# Shaping a Minibinder Interface for ThiS

The target is the bacterial thiamine biosynthesis protein ThiS.

Target sequence: MIIFVNGQETQISTGHTAHDLLLDLGFERRPVAVEVNKEVIPRALLPSHVLCEHDQIEVVTLVGGG

Starting binder sequence: SNLSPKQRRMLRKIYELLFKLRGRHPGDFGGETEEEFLDYLDRLAEKYGPEKFLQMVEAYIDFFYEEYHDPESVAIANEIAARVRALQAELAQ

Here is the predicted structure of the unmutated complex.
């Protein structure tokens, strides 16, 4: 299925969670904030937040230079 | 930004504490100076607005609660959480 991550079209498996997406992007141990469709998702809820087709995702680091 | 001077001081203190928390774990983050880091955070707060930025700070410190359990890091994260709640309440007035 297709989602948009920081404005980039990204293909993922159906049933992927927001946490699974962070693993794919290499952010599993980096402090980031995740926004799905303009809503910030608390970190504890990322493993249970199932992504949907065309979801708009922002991954924001709170450290400079990313 | 439309923050009051009081609200800006409260936000700045949150930035300083975020830098302090980052400094306890320098191997996990970049080598920015404090000024560069605080400027970056201020650009994020301007980009997303203060209310959403504070939600992002909450998500950020949850990383430290999950990954780092030393009492000093926990104490800094707890102070950030308390100051975030206080600023959120101030903004809601």
């Amino acid at each position: 299925m297709i989602i948009f991550v920081n404005g980039q079209e990204t293909q993922i498996s159906t049933g992927h969670t927001a946490h699974d997406l962070l693993l794919d992007l290499g952010f599993e141990r980096r402090p980031v904030a995740v926004e799905v469709n303009k809503e910030v998702i608390p970190r504890a809820l990322l493993p249970s937040h199932v992504l949907c087709e065309h979801d708009q995702i922002e991954v924001v680091t709170l450290v400079g230079g990313g | 930004s439309n923050l009051s001077p009081k609200q800006r001081r409260m936000l700045r203190k949150i930035y300083e504490l975020l830098f302090k928390l980052r400094g306890r774990h320098p191997g996990d983050f970049g080598g920015e100076t404090e000024e560069e880091f605080l400027d970056y955070l201020d650009r994020l707060a301007e980009k997303y607005g203060p209310e959403k930025f504070l939600q992002m700070v909450e998500a950020y410190i949850d990383f430290f609660y999950e990954e780092y359990h030393d009492p000093e890091s926990v104490a800094i994260a707890n102070e950030i959480a308390a100051r975030v709640r206080a600023l959120q309440a101030e903004l809601a007035q």

Every structure and every effect on binding described here is predicted by computation, not measured.

## Helix 3 and the target's strands and loops

The first variant is F53V, in helix 3 of the binder, where F53 has no lasting contact with the target. The swap is computed to be neutral, and the starting design remains the running best. V53 does not engage the target either, which probably explains why shrinking the side chain matters so little.

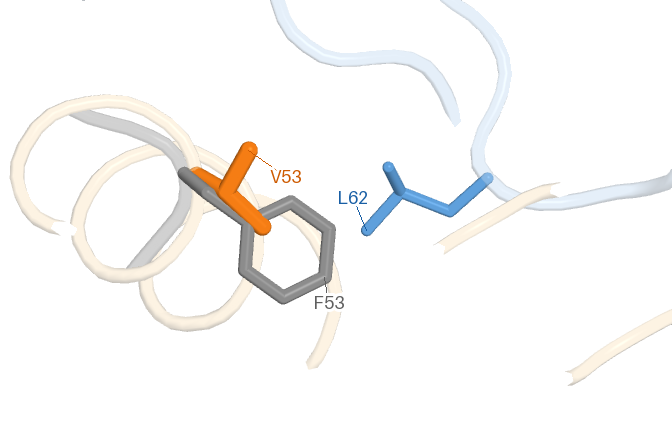
F53V beside target L62, with the old side chain in gray, the new one in orange and the target in blue, as in all close-ups. These views use one predicted model apiece and draw its polar contacts as dashes; the text goes by what most predictions agree on, which may be fewer bonds.

E67N replaces an acid farther along helix 3 with a shorter, neutral amide. Binder E67 only grazes target R29. The calculation strongly favors this variant, and it becomes the running best.

N67 has no steady partner, but the interface shifts elsewhere. Binder Y60 gains contact with target V32 and T61 and a hydrogen bond to the backbone of target V60. Meanwhile, binder F37 leaves target V63, and binder L41 draws back from target L62. The benefit may come indirectly from a better-seated Y60, although the contacts do not show how the swap would cause that.

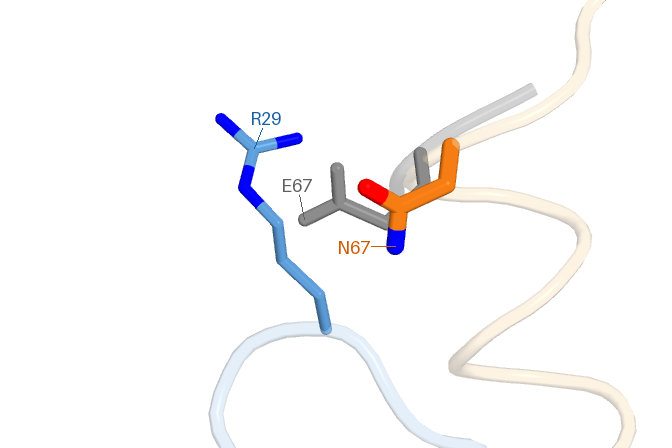
E67N on helix 3, shown with target R29.

M56I alters a helix 3 methionine that rests against target A33, V40 and V60. It is predicted to destabilize the complex greatly and is dropped. I56 keeps target A33 and V60 but trades V40 for L62, which binder L41 also regains. Methionine is long and flexible, whereas isoleucine branches close to the backbone, so the likely problem is that isoleucine cannot span this hydrophobic patch as far as target V40.

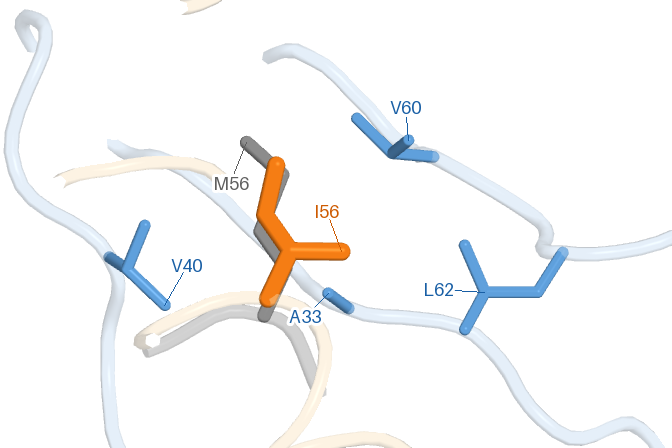
M56I among target A33, V40, V60 and L62.

## The loop between helices 1 and 2

F29L changes a binder loop residue whose ring lies against target P31 and V63. The swap is computed to be highly unfavorable, so F29 stays. L29 still reaches target V63 but loses P31, and binder Y60 loses its hydrogen bond to the target backbone. Aromatic rings stack well on proline, and leucine, though hydrophobic, probably cannot substitute for that flat face.

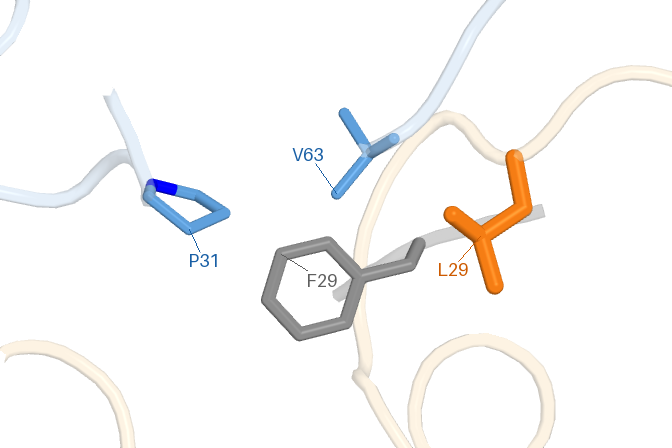
F29L with target P31 and V63.

G27E adds an acidic side chain to the same loop, at a glycine with no regular target contact. It is expected to help, and the running best now carries E67N+G27E. E27 also stays clear of the target, so the contacts do not explain the gain. A less flexible loop or a distant attraction to the target's arginines is possible, but both are conjecture.

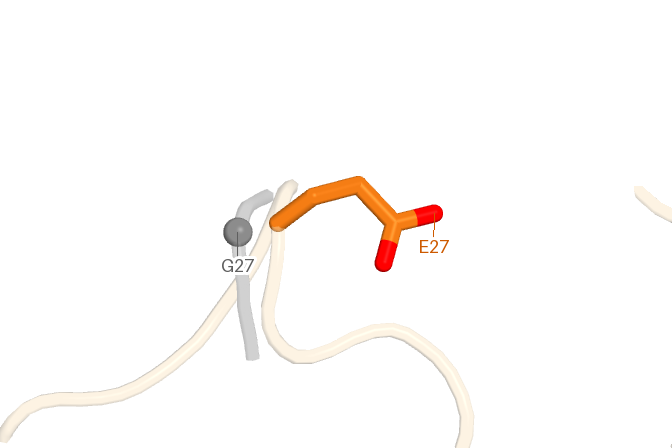
G27E in the binder loop, with no target residue near enough to draw.

## Around target R43 and L62

E66K reverses a charge on helix 3, where binder E66 lies alongside target R43 and forms a salt bridge with it. The calculation heavily disfavors the variant, and it is set aside. K66 has no stable contact with the target, and binder L18 also loses touch with target L62. The simplest reading is that an attractive charge pair has given way to repulsion between lysine and arginine.

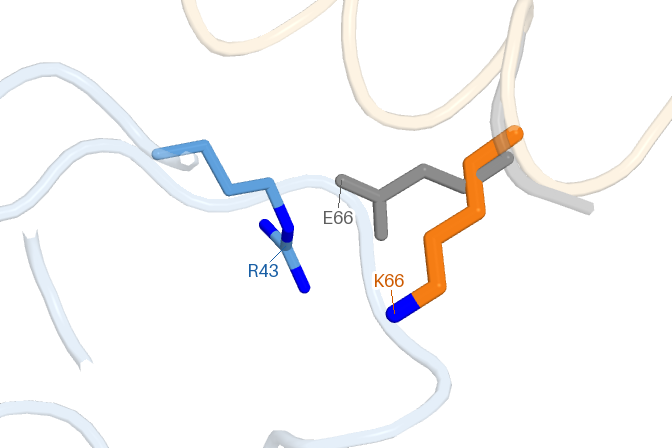
E66K with target R43.

L41V shortens a helix 2 side chain that, in the running best, just brushes target L62. It is expected to make little difference, and L41 is retained. V41 brushes the same residue, suggesting that so marginal a contact places few demands on side-chain length.

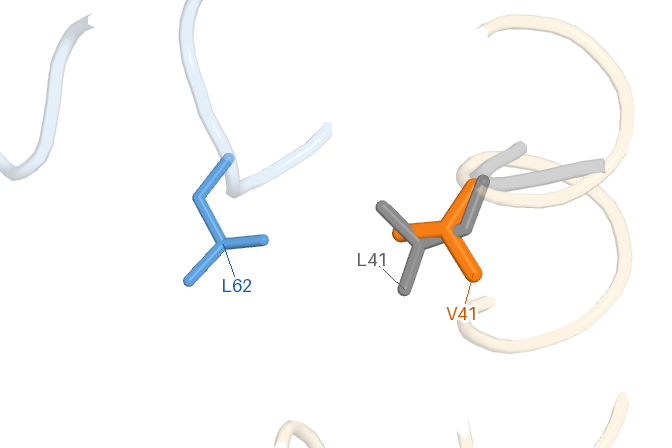
L41V on helix 2, shown with target L62.

F64W enlarges a helix 3 ring that sits against target P31 and L62. The swap is expected to hurt badly and is not kept. W64 makes only glancing contact with target P31 and none with L62, although binder F29 picks up target V63. The larger indole probably cannot fit where the phenyl ring does, so a bigger side chain ends up covering less of the target.

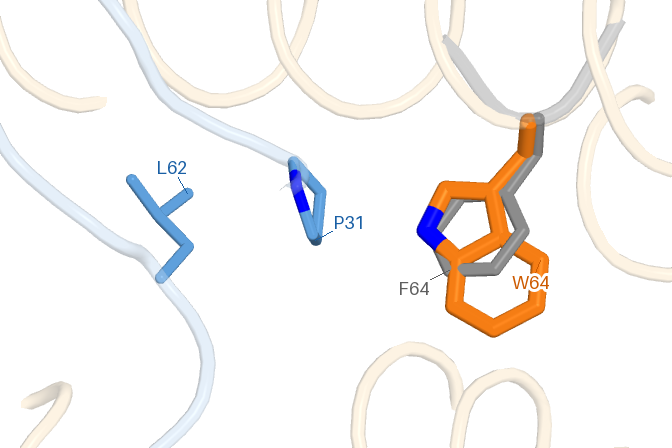
F64W with target P31 and L62.

## Helices 1 and 3 facing the target's valines

R22P falls in helix 1, where binder R22 makes faint contact with target V63. It is predicted to destabilize the complex severely, and the running best is unchanged.

P22 does not engage the target, and its neighbors rearrange: binder R24 meets target V63, while binder H25 touches target R30 and binder D28 forms a salt bridge with it. However, binder F29 loses target P31, and binder Y60 loses both target A33 and its backbone hydrogen bond. Proline lacks the amide hydrogen that a helix relies on, so it plausibly distorts helix 1 and displaces the following loop.

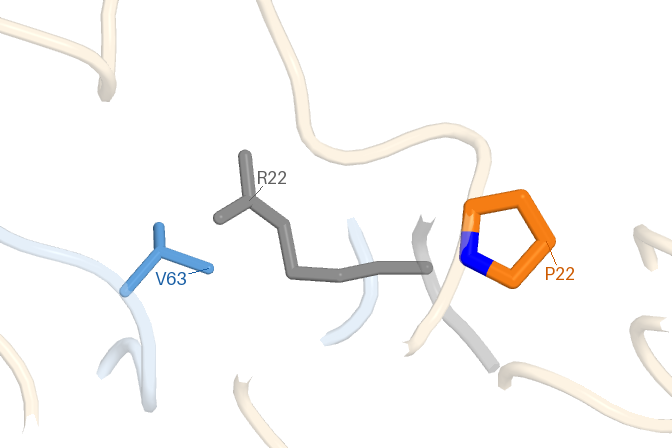
R22P on helix 1, shown with target V63.

Q55R puts a positive charge on helix 3, where binder Q55 leans on target V40. The calculation shows no real preference, so Q55 stays. R55 leans on the same valine. Both side chains have a nonpolar stem, which may be all this contact requires.

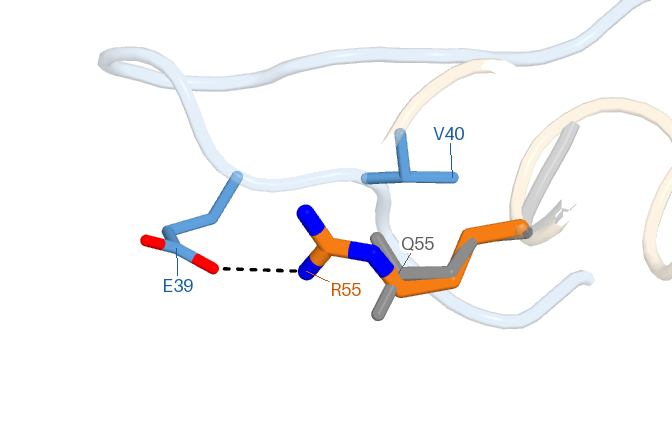
Q55R with target E39 and V40.

M56I is next made in the E67N+G27E background, where binder M56 touches target A33, V40 and V60. It is computed to be very unfavorable here too, and methionine is kept. I56 again exchanges target V40 for L62. Binder F29, E32 and L41 gain target V63, G64 and L62, respectively, while binder F37 loses target L62 and binder Y60 loses target V32 and A33. Most of these surrounding shifts differ between backgrounds, but the loss of V40 recurs, supporting the idea that reach matters at this position.

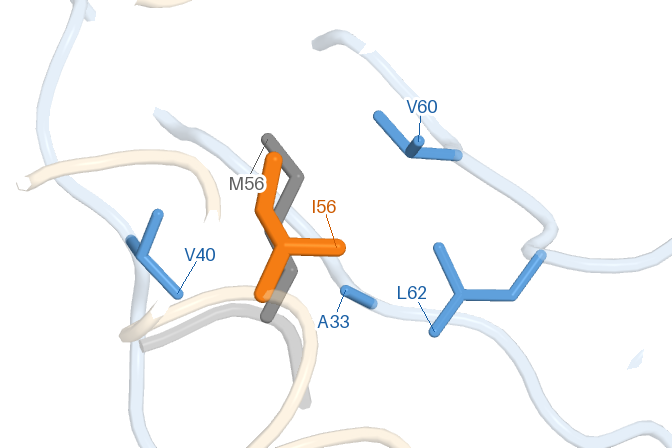
M56I in the E67N+G27E background, with target A33, V40, V60 and L62.

R22L replaces the helix 1 arginine that skims target V63. The calculation favors it, making E67N+G27E+R22L the running best. L22 settles against target L62 and V63, and binder L41 also closes in on L62. Leucine probably suits this nonpolar stretch better than a charged arginine does and, unlike proline, it is readily accommodated in a helix.

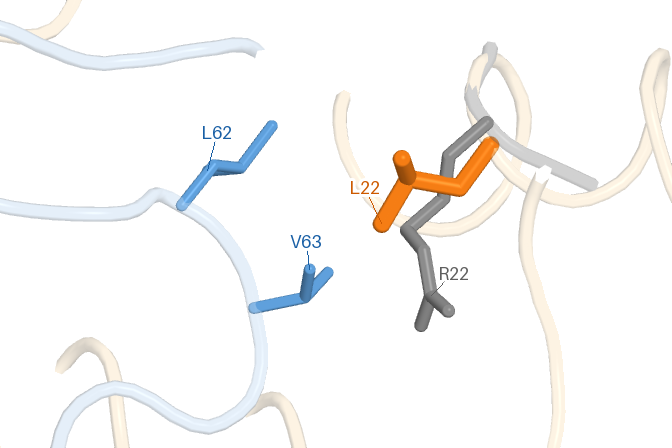
R22L with target L62 and V63.

## The target's tail and the surface around P31

E32I changes a binder loop residue that hydrogen-bonds to the backbone of target G64, in the glycine-rich tail. The predicted stability of the complex is about the same, and the swap is not carried forward. I32 gives up the hydrogen bond and only grazes target V63, while binder L22 loses target L62. A bond to a presumably mobile tail may be worth little, since water can satisfy the same groups.

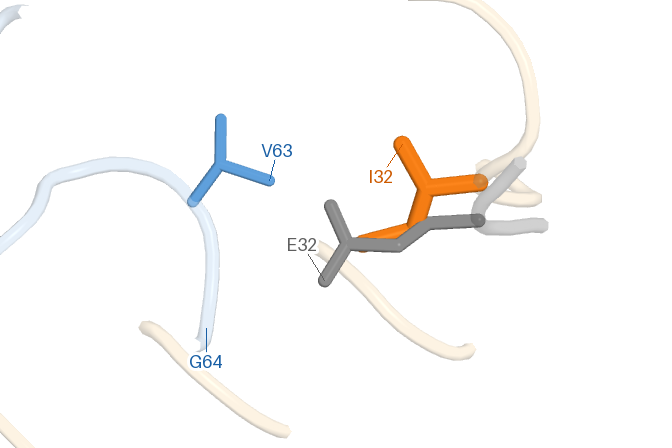
E32I with target V63 and G64.

Y60W enlarges a helix 3 ring that touches target P31, V32, A33, T61 and L62 and hydrogen-bonds to the backbone of target V60. The variant is computed to be neutral, so Y60 remains. W60 preserves all of these interactions, presumably donating the hydrogen bond through its indole NH, although binder Y40 loses target L62. This site appears to have room for tryptophan in a way that binder position 64 does not.

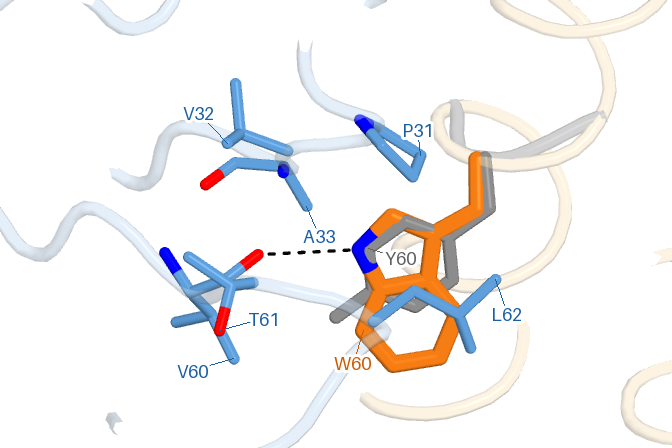
Y60W among target P31, V32, A33, V60, T61 and L62.

F29Y adds a hydroxyl to the binder loop ring that now rests on target P31. It is expected neither to help nor to hurt, and F29 is retained. Y29 holds the proline contact, while binder E32 loses its hydrogen bond to target G64. Taken with F29L, this suggests that the aromatic ring is the important feature.

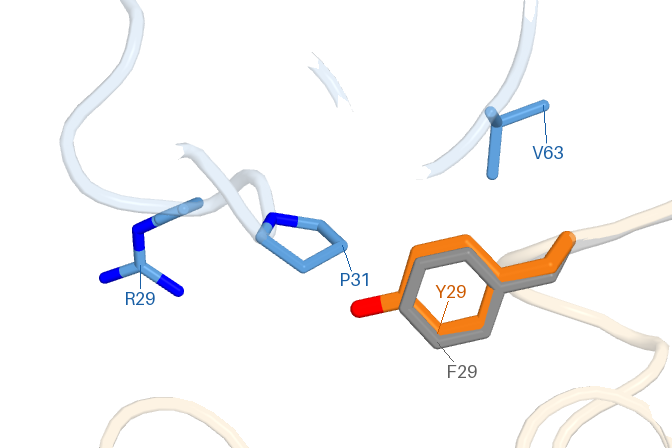
F29Y with target R29, P31 and V63.

E32R reverses the charge of the binder glutamate that bonds to the backbone of target G64. The calculation finds it about equal to the running best, which stands. R32 loses that bond and lies against target V63 instead. Acidic, hydrophobic and basic residues all fare alike here, so the position probably contributes little.

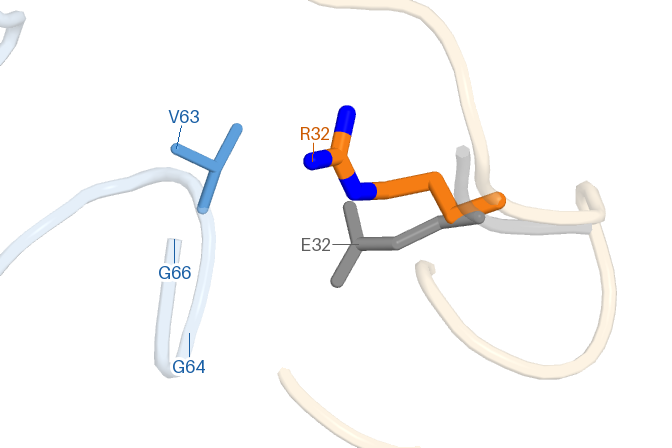
E32R with target V63, G64 and G66.

F63Y modifies a helix 3 ring nestled among target R29, R30, P31 and R43. It is predicted to leave stability essentially unchanged and is not adopted. Y63 keeps those neighbors and adds a hydrogen bond to the backbone of target R29. The new bond may do no more than repay the cost of taking the hydroxyl out of water.

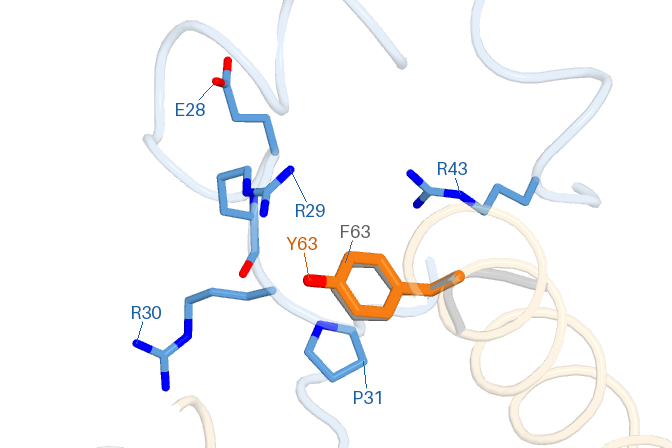
F63Y with target E28, R29, R30, P31 and R43.

Y60F removes the hydroxyl from binder Y60, which bonds to the backbone of target V60 while its ring touches target P31, V32, A33, T61 and L62. The computed effect is negligible, and the running best stays. F60 cannot form the hydrogen bond, but it keeps the other contacts and rests against target V60. With tyrosine, tryptophan and phenylalanine roughly equivalent, broad aromatic coverage seems to matter more than the bond. This also cautions against explaining E67N, F29L or R22P by that bond alone.

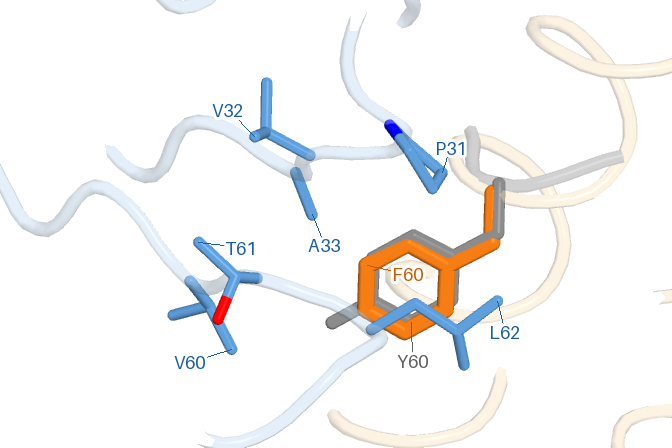
Y60F among target P31, V32, A33, V60, T61 and L62.

## The whole interface

The best design overall carries R22L+G27E+E67N. The calculation strongly favors it over the start, and its interface is predicted with confidence.

Final binder sequence: SNLSPKQRRMLRKIYELLFKLLGRHPEDFGGETEEEFLDYLDRLAEKYGPEKFLQMVEAYIDFFYENYHDPESVAIANEIAARVRALQAELAQ

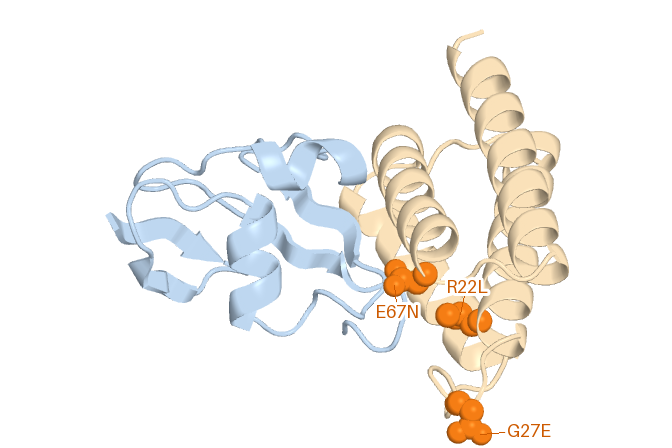
The final complex, with the target in pale blue, the binder in pale orange and the side chains changed by R22L+G27E+E67N as orange spheres.

The predictions favor a binder that covers the nonpolar surface of ThiS, with helix 3 carrying much of the interface. Binder position 56 is best served by the long, flexible methionine, spanning target A33, V40 and V60. Aromatic rings at binder positions 29, 60, 63 and 64 surround target P31. Phenylalanine and tyrosine both suit 29 and 63, position 60 accepts tryptophan as well, and 64 prefers phenylalanine to the larger ring.

Toward the target's tail, the predictions favor leucine at binder position 22, where it joins binder L18, F37, Y40 and L41 around target L62. Among the polar positions, they favor an acid at binder 66 facing target R43, along with asparagine at 67 and glutamate at 27, both apparently acting indirectly. The model also shows binder K52 in a salt bridge with target E35 and binder Y40 hydrogen-bonded to target T61, though no variant tests either.

The binder choices to avoid, according to the predictions, are isoleucine at 56, loss of the ring at 29, extra bulk at 64, a positive charge at 66 and proline at 22. The swaps tried at 32, 41, 53 and 55 make little computed difference, and gaining or losing an individual hydrogen bond appears to count for less than hydrophobic fit and a complementary charge opposite target R43.